# Refining an Antibody Interface with a Bacterial Prolyl Isomerase

Target, a bacterial peptidyl-prolyl cis-trans isomerase: MSTDNVDELQVIDHTQGEGDEAVSGKSIVVHYSGWLYDEVGTDNKGSKFDSSLDRNDPFSFVLGAGMVIKGWDQGFAGMKVGGKRTLIIPADMGYGAAGAGGVIPPNATLVFEVELLEVRG

Starting antibody Fv, heavy and light variable domains: VH: QVQLQQSGAELVRPGTSVKISCKASGYSITEAAMGWVKQRPGHGLEWIGDIFAADGNTNYNEKFKGKATLTADTSSSTAYMQLSSLTSEDSAVYFCATHGPRHNYWGQGTTLTVSS VL: DIQMTQSSSSFSVSLGDRTTITCKASEDISKLLAWFQQKPGNAPRLLISGASTLRTGVPSRFSGSGSGKDYTLSITSLQTEDVATYYCQQHLSLPFTFGGGTKLEIK

A model of the two together, with the target as the first chain:
Amino acid sequence: MSTDNVDELQVIDHTQGEGDEAVSGKSIVVHYSGWLYDEVGTDNKGSKFDSSLDRNDPFSFVLGAGMVIKGWDQGFAGMKVGGKRTLIIPADMGYGAAGAGGVIPPNATLVFEVELLEVRG
Amino acid sequence: QVQLQQSGAELVRPGTSVKISCKASGYSITEAAMGWVKQRPGHGLEWIGDIFAADGNTNYNEKFKGKATLTADTSSSTAYMQLSSLTSEDSAVYFCATHGPRHNYWGQGTTLTVSS
Amino acid sequence: DIQMTQSSSSFSVSLGDRTTITCKASEDISKLLAWFQQKPGNAPRLLISGASTLRTGVPSRFSGSGSGKDYTLSITSLQTEDVATYYCQQHLSLPFTFGGGTKLEIK
């Protein structure tokens, strides 16, 4: 489903997990793949800019600590281990006007596919 | 190639402030949180805090609240740490370091000497 | 705060020997532990993340293991370039604390 206006975080659950729940303040371990948003692309996916799966290198972070984009801090909340989601992240919850390193242009809407692997702490 | 280039060594007097810079090249500082680490001889490494330059969010080790102030300028891809009310206990090498999915880089260190 | 303790501050070891460096956390850190190598005059270098994941470009003679509160870094065939101080760091919760370091020296 494409939308013409992405002005808030969209969370689309594909698989409900059965394990521990991701809550703010806990460390979580995830896999992710990220694309630029394309309203006419398949599943709203444009250019892929990163994937932990391609590196076979899961990423861990403290959920809700503001060490990642706001779309992640909010978008992983409530996931359970084994769960899979698509996150459609407006720019102001992503990298904003600054973008990221020439791979994410200013004011880009982002699409992530994410999987929660572990909850710790 | 990714590089974190820190500002040069500082020799300063007690009671003053200093601002250490950390300039990223080969990537943008919005891509990962930028941490700061203090190292004194015989005292190992201490995490001071971090900043996520994409939104300006900071986390501080409580030990360094009031001592360190972290900022970033995304247009110049430069992070800053200001240390205030300097004492001899602040004499150390200070490192900037990224921590993110693709980014595990350290600056070369900035030696600060606080001497009366 | 989570304390990280490295019980030995230094070891003298022979080239080619196997050695281990230990790190103990004050509470269960669920393998959220990194190992760093620091050579004199240089910044630390990340060797291992997640207790056991060897980072790209790190020689295969390095390995990490452990769970709960107890973690080890192993070097199976010590080389001259491995002379350094080794630090652990927990990534479970803020502040991300370091161990006190273990210096390897060649006898």
């Amino acid at each position: 489903m494409s939308t013409d206006n992405v002005d808030e975080l969209q969370v689309i659950d594909h698989t409900q997990g059965e394990g521990d729940e991701a809550v703010s303040g806990k460390s979580i371990v995830v896999h992710y793949s990220g694309w630029l948003y394309d309203e006419v692309g398949t599943d709203n996916k444009g250019s892929k800019f990163d994937s932990s799966l391609d590196r076979n290198d899961p990423f861990s972070f403290v959920l809700g600590a503001g060490m990642v984009i706001k779309g992640w801090d909010q978008g992983f909340a409530g996931m359970k281990v084994g769960g899979k989601r698509t996150l459609i992240i407006p720019a102001d919850m992503g990298y904003g006007a600054a973008g990221a390193g020439g791979v994410i242009p200013p004011n880009a809407t982002l699409v992530f596919e994410v999987e929660l692997l572990e909850v710790r702490g | 190639q990714v590089q974190l280039q820190q500002s040069g060594a500082e020799l300063v007097r007690p009671g003053t402030s200093v601002k250490i810079s950390c300039k990223a090249s080969g990537y943008s500082i919005t891509e990962a949180a930028m941490g700061w680490v203090k190292q004194r001889p015989g005292h190992g490494l201490e995490w001071i805090g971090d900043i996520f330059a994409a939104d300006g969010n900071t986390n501080y080790n409580e030990k360094f609240k009031g001592k360190a102030t972290l900022t970033a300028d995304t247009s110049s891809s430069t992070a800053y740490m200001q240390l205030s009310s300097l004492t001899s206990e602040d004499s150390a090498v200070y490192f900037c370091a990224t921590h993110g999915p693709r980014h595990n880089y350290w600056g070369q260190g900035t030696t600060l000497t606080v001497s009366s | 705060d989570i304390q990280m303790t490295q019980s030995s501050s230094s070891f003298s070891v022979s080239l080619g020997d196997r050695t281990t460096i230990t790190c103990k956390a004050s509470e269960d850190i669920s393998k959220l532990l990194a190992w760093f190598q620091q050579k004199p005059g240089n910044a630390p270098r990340l060797l291992i993340s997640g207790a056991s994941t060897l980072r790209t470009g790190v020689p295969s003679r390095f390995s990490g293991s452990g769970s709960g509160k107890d973690y080890t870094l192993s070097i199976t065939s010590l080389q001259t370039e491995d002379v350094a101080t080794y630090y652990c760091q927990q990534h479970l919760s803020l502040p991300f604390t370091f161990g006190g370091g273990t210096k390897l020296e060649i006898k």

All structures and binding outcomes here were computed, and none came from measurement. Residues are numbered sequentially along each chain.

## The site

The site centered on a target loop running from A65 to K70. Its hydrophobic M67 lay among heavy A33, D50 and F52 and light F96, while heavy N57 and N59 hydrogen-bonded to the loop's backbone. Heavy T30 and E31 bonded to a second target loop at G99 and G101.

In CDR-H3, heavy P101 rested against target Y32 and F59, and heavy R102 formed a salt bridge with target D50. Light R55 paired with target D57, and light S30, L32 and L92 gathered around target R120, near the C-terminus.

Each candidate was compared with the parent sequence, meaning the best design up to that point.

## 1. Heavy F52Y

The heavy F52Y candidate was expected to bind far more weakly than the parent sequence. In CDR-H2, phenylalanine had lain against target M67, V68 and I69. The variant gave no reliable pose, so its contacts were unknown, but this hydrophobic patch may have had little tolerance for an added hydroxyl. Phenylalanine was retained.

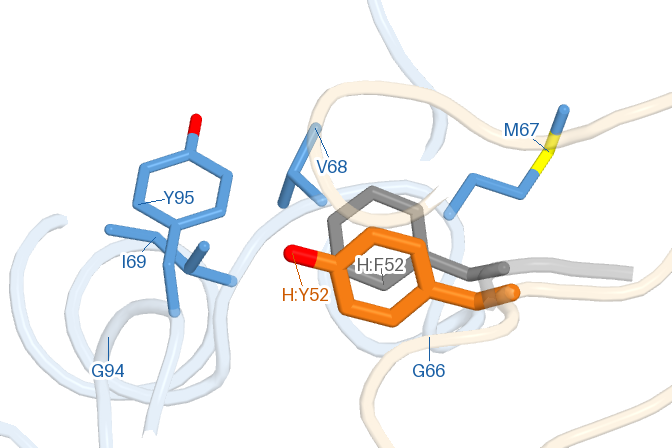
Heavy F52Y laid onto the parent's pose near target M67, V68 and I69, with the old side chain gray, the new one orange and target residues blue. The close-ups each come from a single predicted structure, whose polar contacts are dashed; a bond that most other predictions lack is treated as absent in the text.

## 2. Light K31Q

The short version for light K31Q was better predicted binding. This CDR-L1 lysine had made no stable target contact, and glutamine only grazed target R120. So small a contact explained little, although removing a positive charge near an arginine may have eased repulsion. The swap entered the parent sequence.

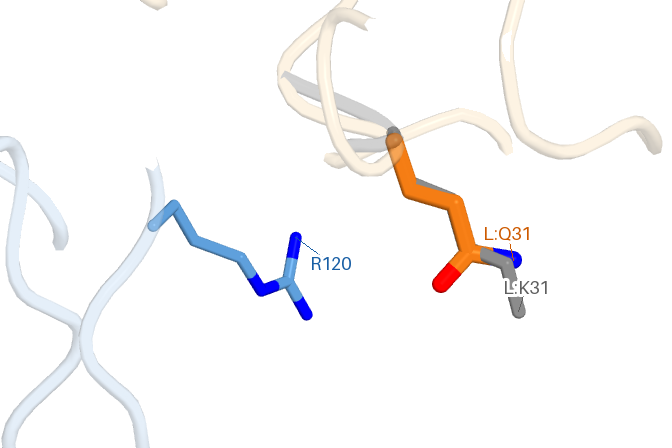
Light K31Q beside target R120.

## 3. Heavy A33P/D50E

Predicted affinity for heavy A33P/D50E declined steeply from that of the parent sequence. Both positions still touched target M67, but light F96 lost its contact with that methionine, and heavy N57 lost its hydrogen bond to target A65. A rigid proline, a longer acid or both may have distorted the pocket. Neither swap was kept.

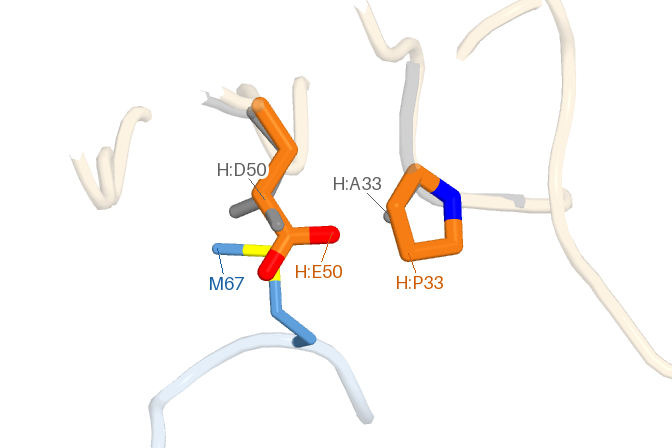
Heavy A33P/D50E around target M67.

## 4. Heavy R102Y

As modelled, heavy R102Y was a large loss for binding. Arginine had formed a salt bridge with target D50 while lying against the like-charged target R55. Tyrosine still touched the aspartate and hydrogen-bonded to it, but gave up the charge pairing and the target R55 contact. These apparently outweighed any repulsion between the arginines, and heavy R102 stayed.

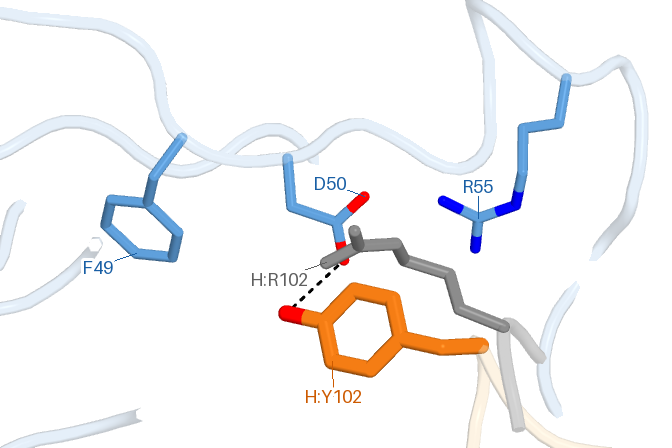
Heavy R102Y with target F49, D50 and R55.

## 5. Heavy N57L

One would have expected the heavy N57L candidate to bind more weakly than the parent sequence. The CDR-H2 asparagine had hydrogen-bonded to the backbone of target A65 and G66, whereas leucine merely rested against G66. A bulky nonpolar group was perhaps a poor neighbor for this polar backbone. The swap was dropped.

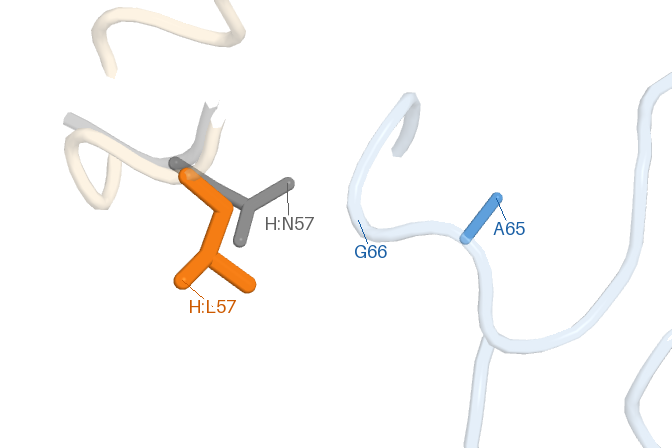
Heavy N57L beside target A65 and G66.

## 6. Light L32G

In short, light L32G was predicted to improve binding. Leucine had packed against target R120, which glycine hardly reached. Nearby, light S30 gained a hydrogen bond to the backbone of target G121, while the backbone of light L92 lost one to target S27. Removing the side chain may have let CDR-L1 settle more comfortably around the target's C-terminus. The swap joined light K31Q in the parent sequence.

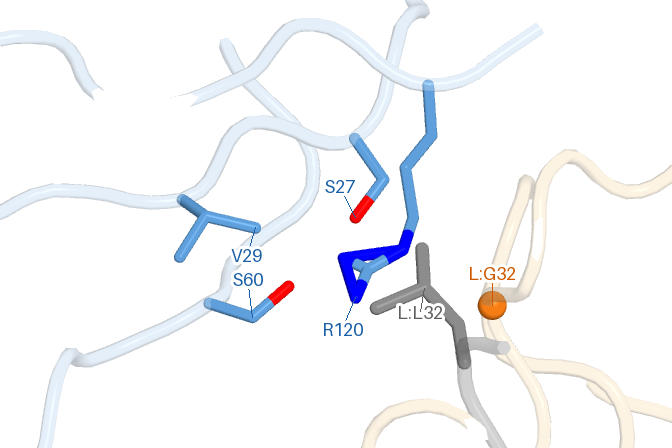
Light L32G with target S27, V29, S60 and R120.

## 7. Heavy A33D/light S30R

Computed affinity for heavy A33D/light S30R fell far below that of the parent sequence. The alanine had touched target M67, and the serine had hydrogen-bonded to target R120 and G121. No dependable complex emerged for the variant. An acid beside methionine and an arginine beside another arginine were both plausible liabilities, but their effects could not be separated. Both were discarded.

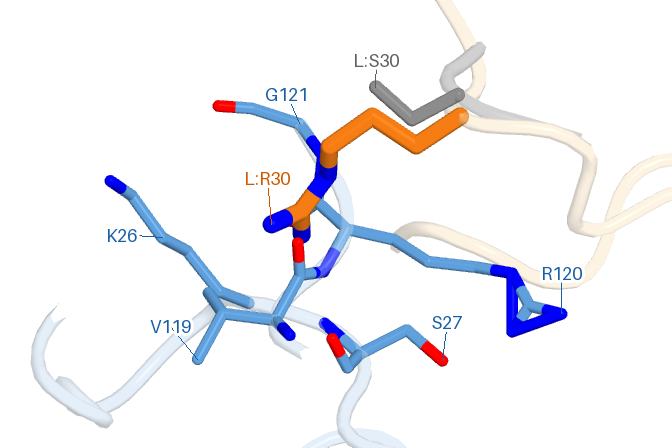
Light S30R laid onto the parent's pose near target S27, R120 and G121.

## 8. Heavy N57S

By the prediction, heavy N57S made essentially no difference to binding. Serine stayed against target G66 but made neither of asparagine's hydrogen bonds to the target backbone. Those bonds therefore seemed dispensable, and leucine's earlier penalty more probably arose from its bulk or hydrophobicity. With nothing gained, the parent sequence stood.

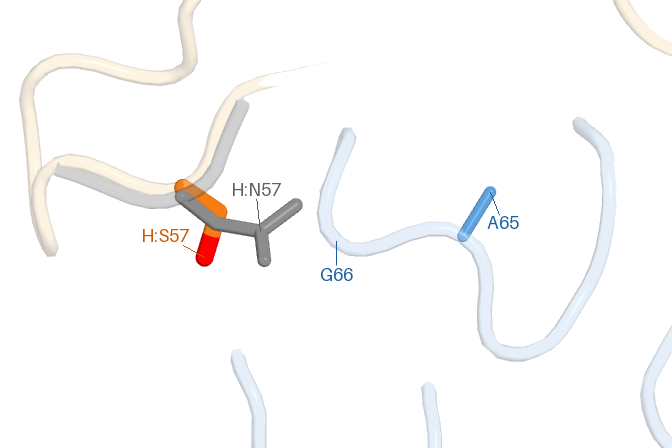
Heavy N57S next to target A65 and G66.

## 9. Light I29T

The light I29T candidate was expected to bind about as tightly as the parent sequence. Isoleucine had only brushed target R120, and threonine made no lasting contact. This CDR-L1 side chain appeared to contribute little to the interface, and the swap was not carried forward.

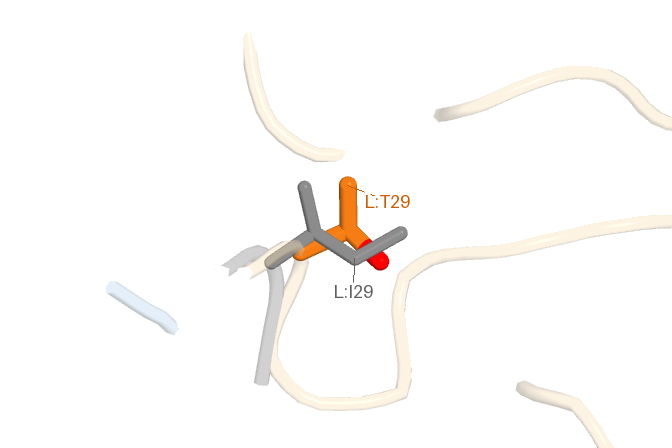
Light I29T, with no target residue close enough to be drawn.

## 10. Heavy F52D

The brief verdict on heavy F52D was much worse predicted binding. A short, charged side chain replaced the ring that had covered target M67, V68 and I69, and the antibody could no longer be placed with confidence. Together with the tyrosine result, this suggested a need for a large, wholly nonpolar surface. Phenylalanine again stayed.

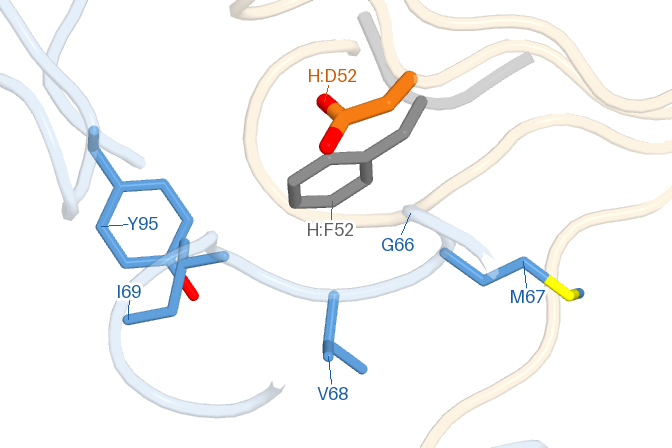
Heavy F52D overlaid on the parent's pose beside target M67, V68 and I69.

## 11. Heavy A54L/light R55K

Predicted affinity declined with heavy A54L/light R55K. Leucine touched target Y95, as alanine had in the parent sequence, and lysine preserved the salt bridge with target D57. Elsewhere, heavy F52 gained a contact with target G66, while heavy H99 lost one with target M67. That shift may have mattered, but the contacts did not clearly explain the decline or implicate either swap. The pair was set aside.

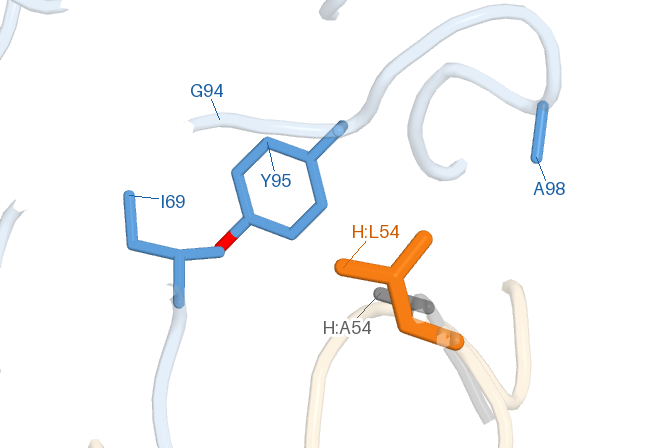
Heavy A54L with target I69, G94, Y95 and A98.

## 12. Heavy A33Y

On the computed evidence, heavy A33Y was a severe loss for binding. The methyl group of this CDR-H1 alanine had fitted against target M67, in a space shared with several other antibody side chains. The variant yielded no trustworthy pose, plausibly because an aromatic ring overfilled that space. Alanine was kept.

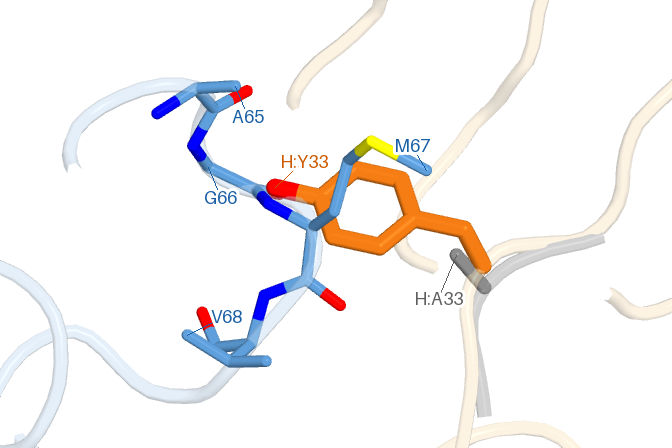
Heavy A33Y laid onto the parent's pose near target A65, G66, M67 and V68.

## 13. Heavy P101T/light F96W

One would have expected heavy P101T/light F96W to bind far more weakly than the parent sequence. Proline had lain against the aromatic target residues Y32 and F59, and phenylalanine against target V62 and M67. The new complex was too uncertain to interpret. Threonine's polarity, the loss of proline's rigidity or tryptophan's bulk could each have disturbed the fit. Neither swap was adopted.

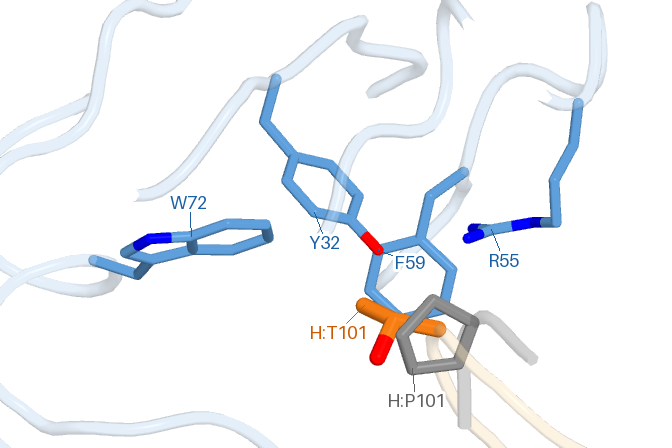
Heavy P101T overlaid on the parent's pose with target Y32, R55, F59 and W72.

## 14. Heavy G100R

Put briefly, heavy G100R was predicted to make binding much worse. Glycine had made only glancing contact with target F59, yet the variant had no convincing pose. CDR-H3 may have needed either the empty space or the backbone angles that glycine allows. The parent sequence was unchanged.

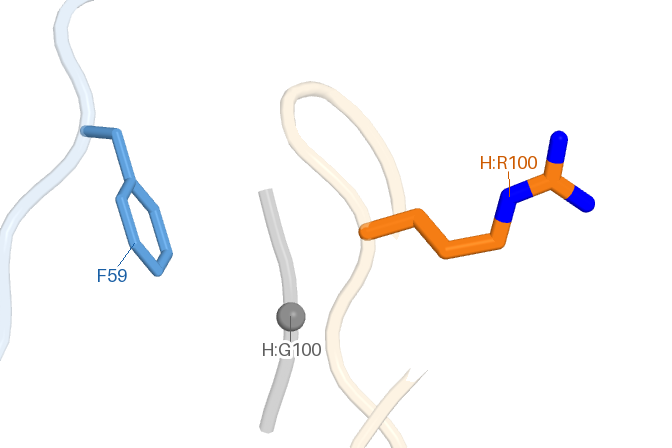
Heavy G100R laid onto the parent's pose beside target F59.

## 15. Heavy S28I

Modelled affinity for heavy S28I dropped sharply. In the parent sequence, this CDR-H1 serine had just skimmed target G101. Isoleucine packed against target A100 and G101, and the backbone of heavy P101 gained a hydrogen bond to target R55. These contacts did not explain the loss, a reminder that added contact need not improve a design. Serine remained.

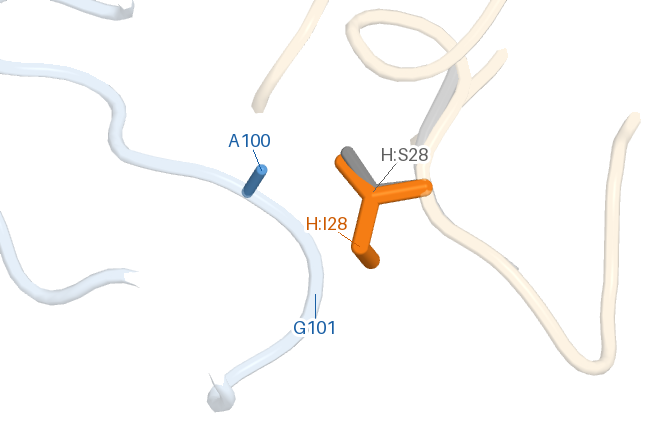
Heavy S28I beside target A100 and G101.

## 16. Heavy N57P/H99F

The predicted effect of heavy N57P/H99F was a large loss for binding. Proline touched target G66 without asparagine's hydrogen bonds, and phenylalanine met target M67, as histidine had. Heavy D55 gained packing against target K70 and a hydrogen bond to its backbone. Proline may have strained CDR-H2, or the larger ring may have crowded the methionine pocket. Both swaps were dropped.

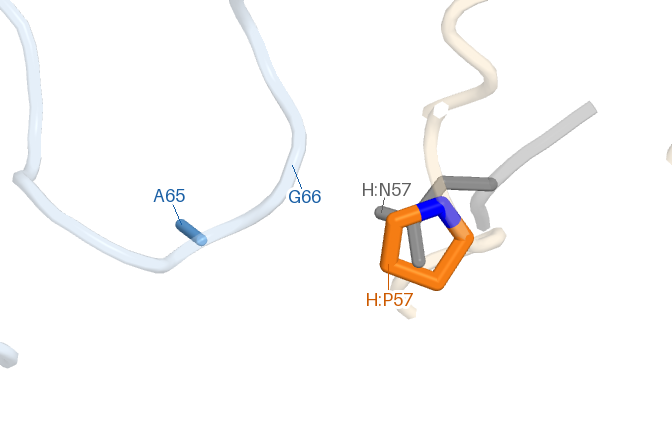
Heavy N57P near target A65 and G66.

## 17. Heavy D55H/N57G

The heavy D55H/N57G candidate was expected to bind more tightly than the parent sequence. Aspartate had formed a salt bridge with target K70. Histidine instead lay against target G66, I69 and K70 and hydrogen-bonded to the backbone of target V68. Glycine gave up asparagine's hydrogen bonds and scarcely met target G66. Its flexibility may have helped histidine settle along the loop, although neither swap was tested alone. Both were carried forward.

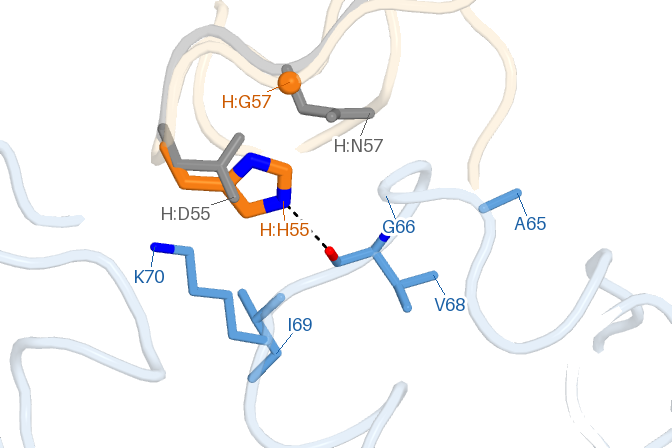
Heavy D55H/N57G with target A65, G66, V68, I69 and K70.

## The resulting design

The best design overall combined heavy D55H/N57G with light K31Q/L32G. It was predicted to bind far better than the starting antibody, and its interface was modelled with confidence.

Final sequence: VH: QVQLQQSGAELVRPGTSVKISCKASGYSITEAAMGWVKQRPGHGLEWIGDIFAAHGGTNYNEKFKGKATLTADTSSSTAYMQLSSLTSEDSAVYFCATHGPRHNYWGQGTTLTVSS VL: DIQMTQSSSSFSVSLGDRTTITCKASEDISQGLAWFQQKPGNAPRLLISGASTLRTGVPSRFSGSGSGKDYTLSITSLQTEDVATYYCQQHLSLPFTFGGGTKLEIK

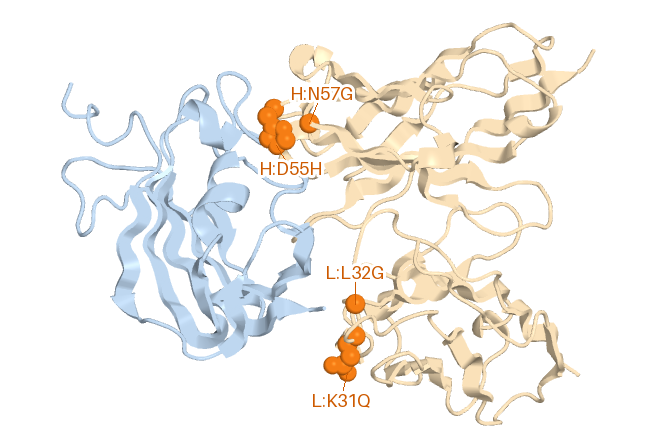
The whole final complex, with the target pale blue, the antibody pale orange and the side chains that differ from the start as orange spheres.

## What this target wants from a binder

The predictions favored a closely fitted pocket around target M67, with a small alanine at heavy 33 and a nonpolar phenylalanine at heavy 52. Heavy D50, heavy H99 and light F96 completed the lining, though they were changed only in paired swaps, which left their individual requirements uncertain. Along the same target loop, histidine at heavy 55 together with glycine at heavy 57 was preferred. Heavy 57 also tolerated serine, so compactness appeared more important there than hydrogen bonding.

In CDR-H3, the favored arrangement kept glycine at heavy 100, proline at heavy 101 against target Y32 and F59, and a positive arginine at heavy 102 opposite target D50. Near target R120, the predictions preferred less charge and less bulk: neutral glutamine at light 31 and glycine at light 32, with light S30 supplying hydrogen bonds.

The changes they disfavored were added polarity at heavy 52, large side chains at heavy 33 or 100, branched hydrophobic residues at heavy 28 or 57, and loss of the salt bridge at heavy 102.